Client: My target is 3-isopropylmalate dehydratase from an unclassified Candidatus Margulisiibacteriota organism, or possibly one domain of it: MKIKGTVYKLEKIEDDVNCDYIISGKYKFQSEDKSFLAKHIFEDIEPGINDKITRGDFLVGGYNFGCGSTREQALQALLAAGIKVIIAKSFAHTFYRNAFNNGFLLIECNTDYMETKDEIEIDLKNNFLRNINKQLGIKMVPIEPAILKIYYDGGIINHLKKNKGRYNL

The starting design is an 86-residue minibinder: GLSDKEYKKIMKSAGKDAKKLKKKYGADPDKLERKVAKLEKRVIKKKASTYNDVMSLPLLFDLLMYYVRGQISLKKYLKIIDEIYD

This is the structural model for those sequences.
Amino acid sequence: MKIKGTVYKLEKIEDDVNCDYIISGKYKFQSEDKSFLAKHIFEDIEPGINDKITRGDFLVGGYNFGCGSTREQALQALLAAGIKVIIAKSFAHTFYRNAFNNGFLLIECNTDYMETKDEIEIDLKNNFLRNINKQLGIKMVPIEPAILKIYYDGGIINHLKKNKGRYNL
Amino acid sequence: GLSDKEYKKIMKSAGKDAKKLKKKYGADPDKLERKVAKLEKRVIKKKASTYNDVMSLPLLFDLLMYYVRGQISLKKYLKIIDEIYD
Repeated sequence: MKIKGTVYKLEKIEDDVNCDYIISGKYKFQSEDKSFLAKHIFEDIEPGINDKITRGDFLVGGYNFGCGSTREQALQALLAAGIKVIIAKSFAHTFYRNAFNNGFLLIECNTDYMETKDEIEIDLKNNFLRNINKQLGIKMVPIEPAILKIYYDGGIINHLKKNKGRYNL
Repeated sequence: GLSDKEYKKIMKSAGKDAKKLKKKYGADPDKLERKVAKLEKRVIKKKASTYNDVMSLPLLFDLLMYYVRGQISLKKYLKIIDEIYD
């Protein structure tokens, strides 16, 4: 199965994208209002980003994406804003685990040659991305099969309801 | 390995233990999460008997962590455990 989307590459920050940059800690008590959170993503460092992204876009960053302490709200805000996938050189461990548990796809690969408006095709089966505009193939870090199954099930709750966390082996 | 009834009992007990930890350490979220991680390790060491148990229990503790972090209530957490193991 192939996943297609258009790149939005962060303009003001590349590495160490802190969850507080994604959504300010001052909104920590608005977890239930995801549409409100979506309006305020990156408001301190890239005001107006909502006018630049299109629903279904792939958000692109550098190393250690999702560091910091407000990790769940950050994921919820990005999803509500229409971000379909995050592509980065690496992710903070807790952010990575939380994303897949929430049914949110994260891709680790070299992002140096991705530019805003590039069209990307992700091939999860072959661990490969195609940048259509640049005619460039990019190898991705393989996702652990058990983690990928959580994503296909739409998150940890649905996954546990389907198979109780049990695997054939 | 662990039966459905055993998983249900373990995870309901873990919910009660997490409630006590939240009462004691709730003002310090990082410490609270470290205490819950210690609980997880003790439960796996004490209760897991197969490779599948060792792989399954961490996923169930990821669910418990939604309660620990205040994303769902204890009542909602317990209801989800019932739905998984009914």

How does it sit?

Consultant: All structures and outcomes here are computed, not measured. The binder's third helix provides most of the interface. Its L59, L60, L63 and Y66 cover a hydrophobic patch formed by target I156, I157 and L160, while D62 and R69 reach target R97, N98 and N101. The fourth helix adds I80, E83, I84 and Y85 along the target's stretch from I157 to K164. Binder D4, N52 and S56 meet the target loop running from K164 to Y167.

Client: As a first step, is N52E likely to gain or lose affinity?

Consultant: Likely to lose a great deal. Binder N52, in the third helix, rests against target R166 and hydrogen-bonds to the backbone of Y167. With glutamate, no reliable binding arrangement emerges, so there are no new contacts to explain the loss. The starting design remains the baseline.

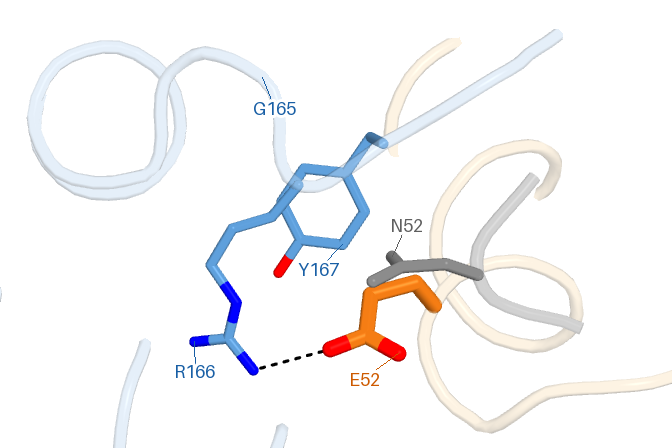
N52E near target G165, R166 and Y167, with the old side chain gray, the new one orange and target residues blue. Dashes in these pictures mark polar contacts in a single prediction; only those that persist from model to model count as bonds in the text.

Client: What's the likely effect of D4Y?

Consultant: Likely a gain in binding. In the binder's first helix, D4 forms salt bridges with target K164 and R166. Tyrosine gives these up and lies against both side chains, as aromatic rings often do with lysine and arginine. Binder S56 also shifts its hydrogen bond from the backbone of target G165 to that of Y167 and touches R166, while binder N52 reaches target N168. A better fit along this loop may explain the gain. D4Y joins the baseline.

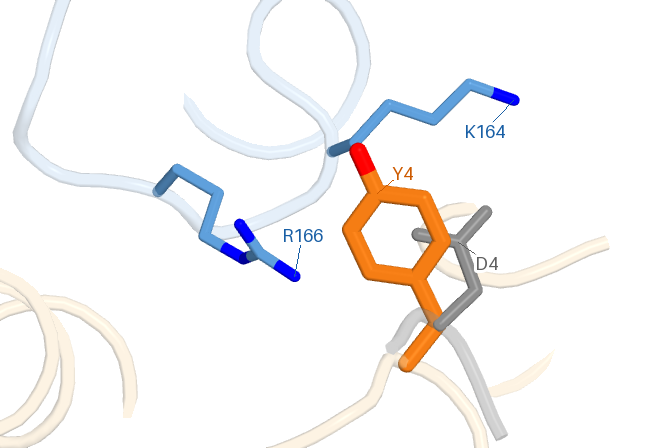
D4Y beside target K164 and R166.

Client: Will the target be bound less tightly after Y4F?

Consultant: No, about equally tightly by prediction. Phenylalanine lies against target K164 and R166 just as tyrosine does, though binder N52 loses touch with target N168. The hydroxyl appears dispensable. The baseline keeps Y4.

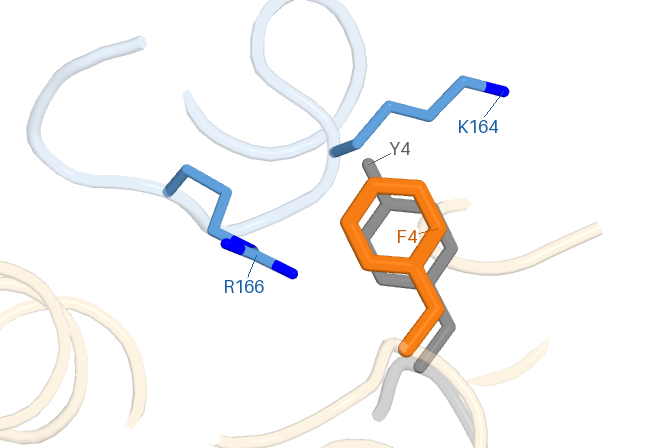
Y4F beside target K164 and R166.

Client: How would you assess the affinity of Y66F?

Consultant: Likely to rise. Binder Y66, in the third helix, touches target I156 and I157 and hydrogen-bonds to N102 and the backbone of N101. Phenylalanine cannot make those bonds but nestles against the same residues. Binder Q71 meanwhile stops leaning on target E72 and hydrogen-bonds to N102. My inference is that this partly greasy site suits a plain ring, with Q71 supplying a polar partner for N102. The baseline now carries D4Y/Y66F.

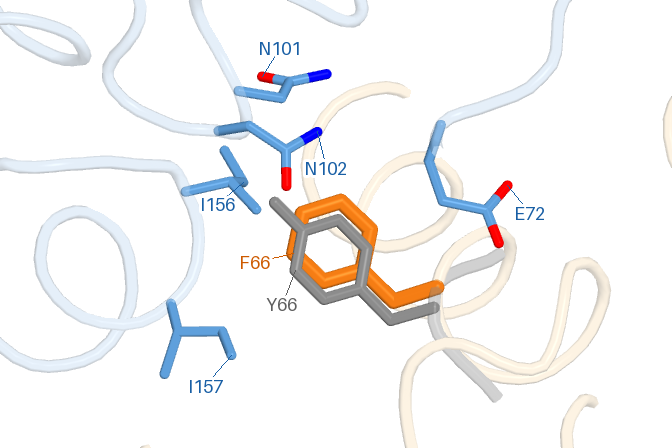
Y66F among target E72, N101, N102, I156 and I157.

Client: What is M55I likely to do?

Consultant: Likely weaken binding. Binder M55, in the third helix, lies against target Y167, and so does isoleucine, so the contacts don't explain the loss. Perhaps flexible methionine fits the ring better than a side chain branched close to the backbone. M55 stays.

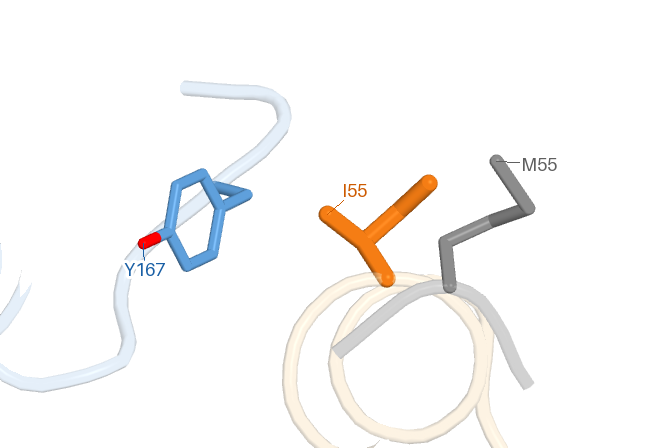
M55I next to target Y167.

Client: Will binding be looser after D62T?

Consultant: Yes, it is predicted to be looser. Binder D62, in the third helix, forms a salt bridge with target R97 and a hydrogen bond with N101. Threonine touches N101 and I156 but makes neither bond. That suggests the carboxylate is worth more here than extra nonpolar contact. The baseline keeps D62.

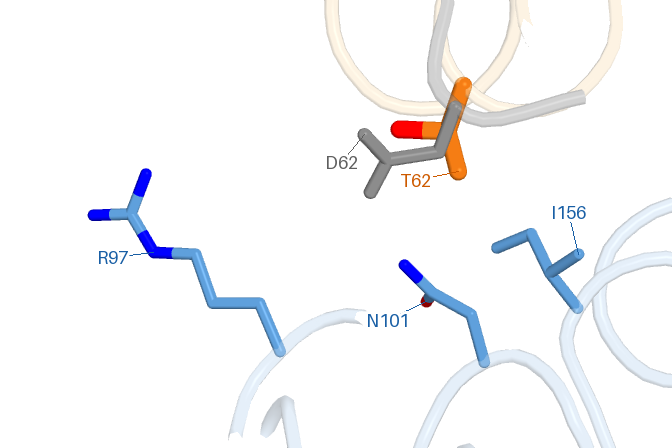
D62T near target R97, N101 and I156.

Client: Is L60N likely to gain or lose affinity?

Consultant: Likely neither. Binder L60, in the third helix, rests on target L160. Asparagine trades that for a hydrogen bond to the backbone of target G165, and binder Y85 bonds to that backbone too. The polar gains may offset the lost hydrophobic contact. L60 stays.

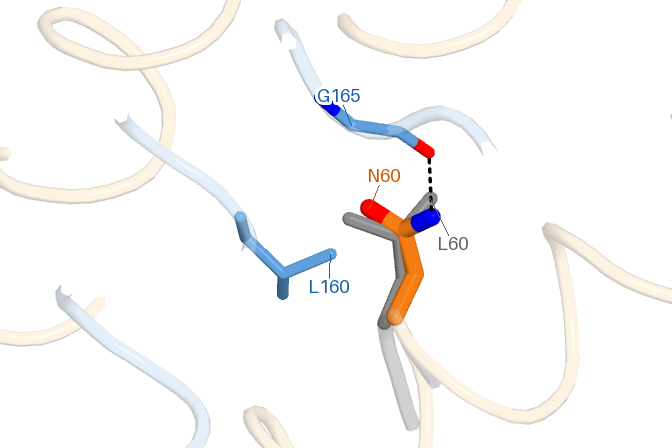
L60N near target L160 and G165.

Client: What's the likely effect of going back with Y4D?

Consultant: Likely no real change. The ring's contact with target K164 and R166 gives way to a salt bridge with R166. Tyrosine comes out ahead in the starting design, but with F66 present its advantage is no longer evident, so the benefit seems to depend on context. The baseline retains Y4.

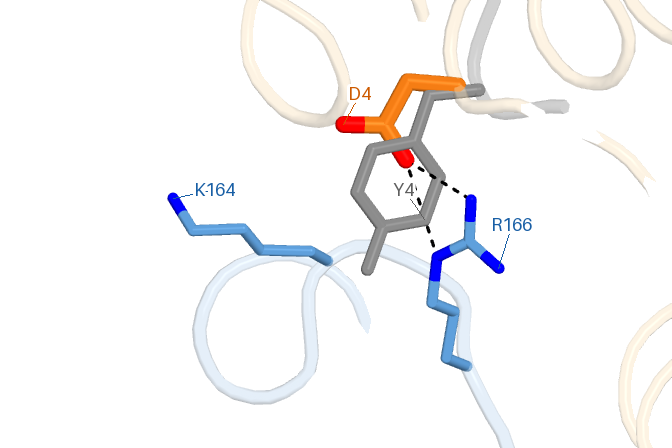
Y4D beside target K164 and R166.

Client: Will the target be held less tightly after L78N?

Consultant: No, the expected hold is about the same. Binder position 78 is in the fourth helix, and neither leucine nor asparagine makes lasting contact with the target, which probably explains the indifference. The swap is not kept.

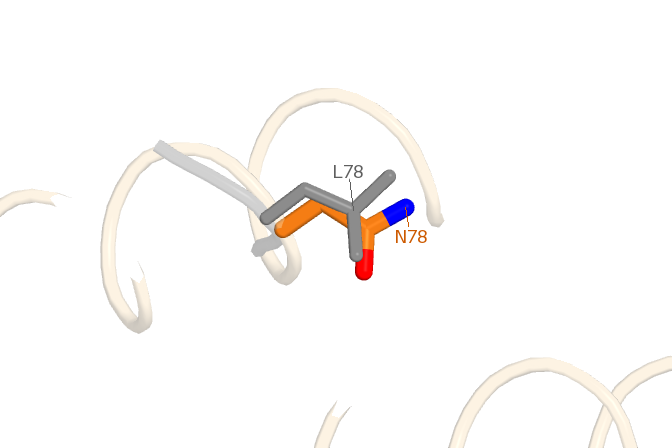
L78N, with no target residue close enough to draw.

Client: For the next step, assess whether F66V gains or loses affinity.

Consultant: It likely loses. Binder F66 spans target N101, N102, I156 and I157, whereas valine only grazes I156. Binder D62 picks up contact with I156, evidently without making up the difference. Hydrophobicity alone seems insufficient: the side chain must also fill the site. F66 stays.

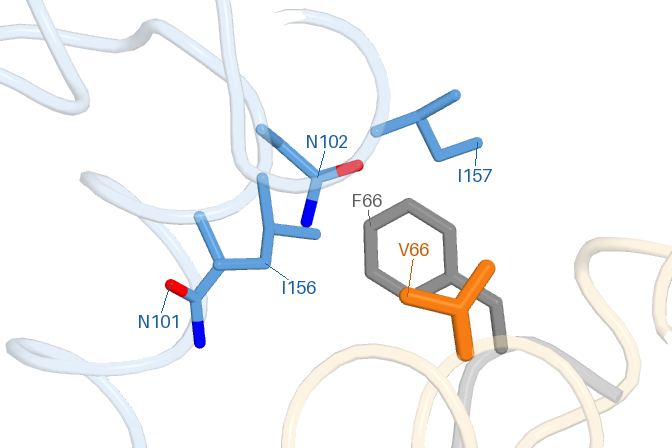
F66V among target N101, N102, I156 and I157.

Client: What should I expect from P58I?

Consultant: Likely little change in binding. Binder P58, in the third helix, only brushes target R97, and isoleucine does no more. Replacing a proline can help a helix, but no benefit shows here. The baseline keeps P58.

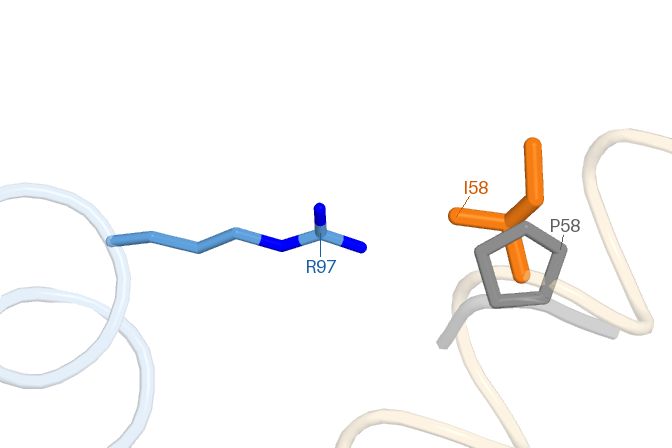
P58I near target R97.

Client: Does Y85K loosen the hold on the target?

Consultant: Yes, the predicted loss is large. In the baseline, Y85 in the binder's fourth helix lies against target K164 and G165. Lysine scarcely reaches K164. Other contacts go too: binder S56 with target R166, L63 with I157, and E83 with K161. Losing the ring and bringing a positive charge to an already positive surface could both unsettle the interface. Y85 stays.

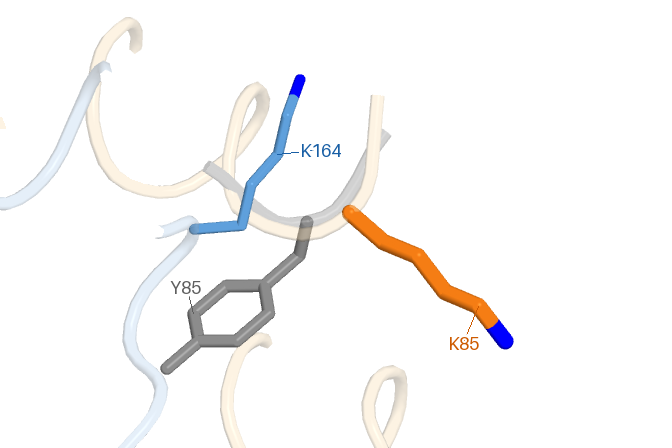
Y85K near target K164, with the old binder laid onto the new pose.

Client: Which way is affinity likely to move with F66R?

Consultant: Likely sharply down. Arginine hydrogen-bonds to target N102 and touches I157, but gives up the ring's contact with N101 and I156, and binder Q71 loses its bond to N102. New links from binder R69 to target E72 and from the binder's P58 backbone to target R97 do not rescue it. A charged, flexible chain is probably a poor substitute for a ring beside these isoleucines. The baseline keeps F66.

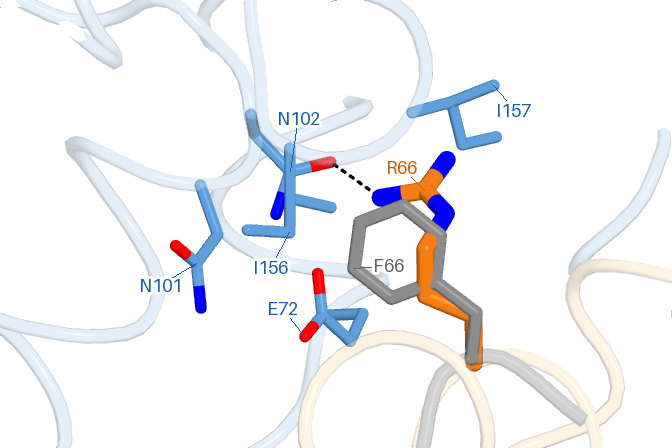
F66R among target E72, N101, N102, I156 and I157.

Client: What's the likely effect of N52E on the present baseline?

Consultant: Likely no real change. Binder N52's hydrogen bond to the backbone of target Y167 is exchanged for close contact and a salt bridge with R166, apparently an even trade. The same swap is far more damaging in the starting design. D4 is absent now, so two acids no longer compete for R166, but that explanation is a guess, since position 66 differs too. N52 stays.

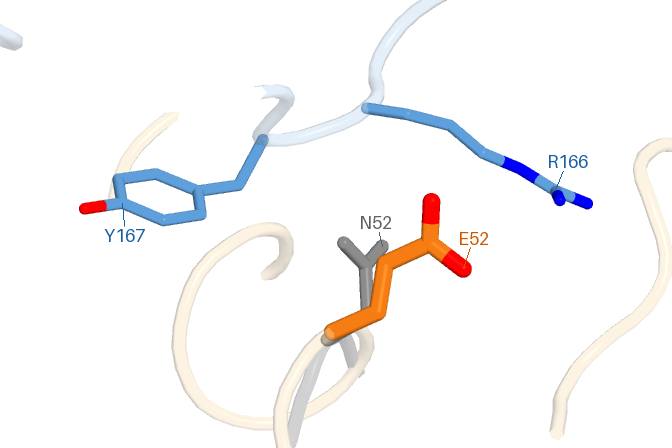
N52E beside target R166 and Y167.

Client: Will the target be bound less tightly after L59Q?

Consultant: No, it is modelled as bound about equally tightly. Binder L59, in the third helix, touches target I156 and Y167. Glutamine keeps I156, loses Y167 and adds a hydrogen bond to H159, which may compensate. The baseline keeps L59.

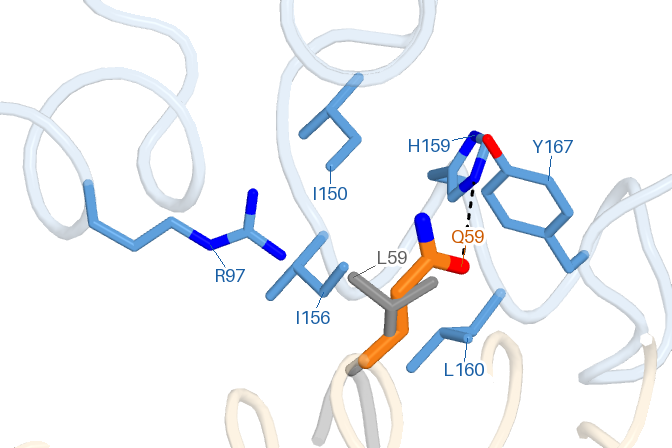
L59Q amid target R97, I150, I156, H159, L160 and Y167.

Client: Which design is best overall?

Consultant: The one carrying D4Y/Y66F, which is predicted to bind far better than the start, with a confidently modelled interface: GLSYKEYKKIMKSAGKDAKKLKKKYGADPDKLERKVAKLEKRVIKKKASTYNDVMSLPLLFDLLMFYVRGQISLKKYLKIIDEIYD

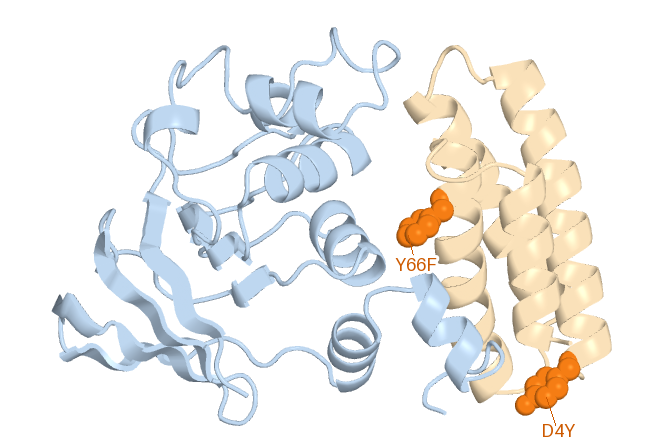
The whole final complex, with the target pale blue, the binder pale orange and the side chains that differ from the start as orange spheres.

Client: So what does this target want from a binder?

Consultant: The predictions favor a plain aromatic ring at binder position 66, against target N101, N102, I156 and I157, with binder Q71 bonding to N102. They also favor aspartate at 62 for target R97 and N101, methionine at 55 against Y167, and tyrosine at 85 against K164 and G165. Binder L63, I80 and I84 cover the hydrophobic patch and E83 pairs with target K161, though none of these is varied here.

At binder position 4, tyrosine and phenylalanine do equally well, and aspartate matches tyrosine once F66 is present. Positions 59 and 60 tolerate amides that find a hydrogen bond, while 58 and 78 seem to matter little. The predictions argue against a small or positively charged side chain at 66, lysine at 85, threonine at 62 and isoleucine at 55. Glutamate at 52 calls for caution, because its effect depends on the rest of the design.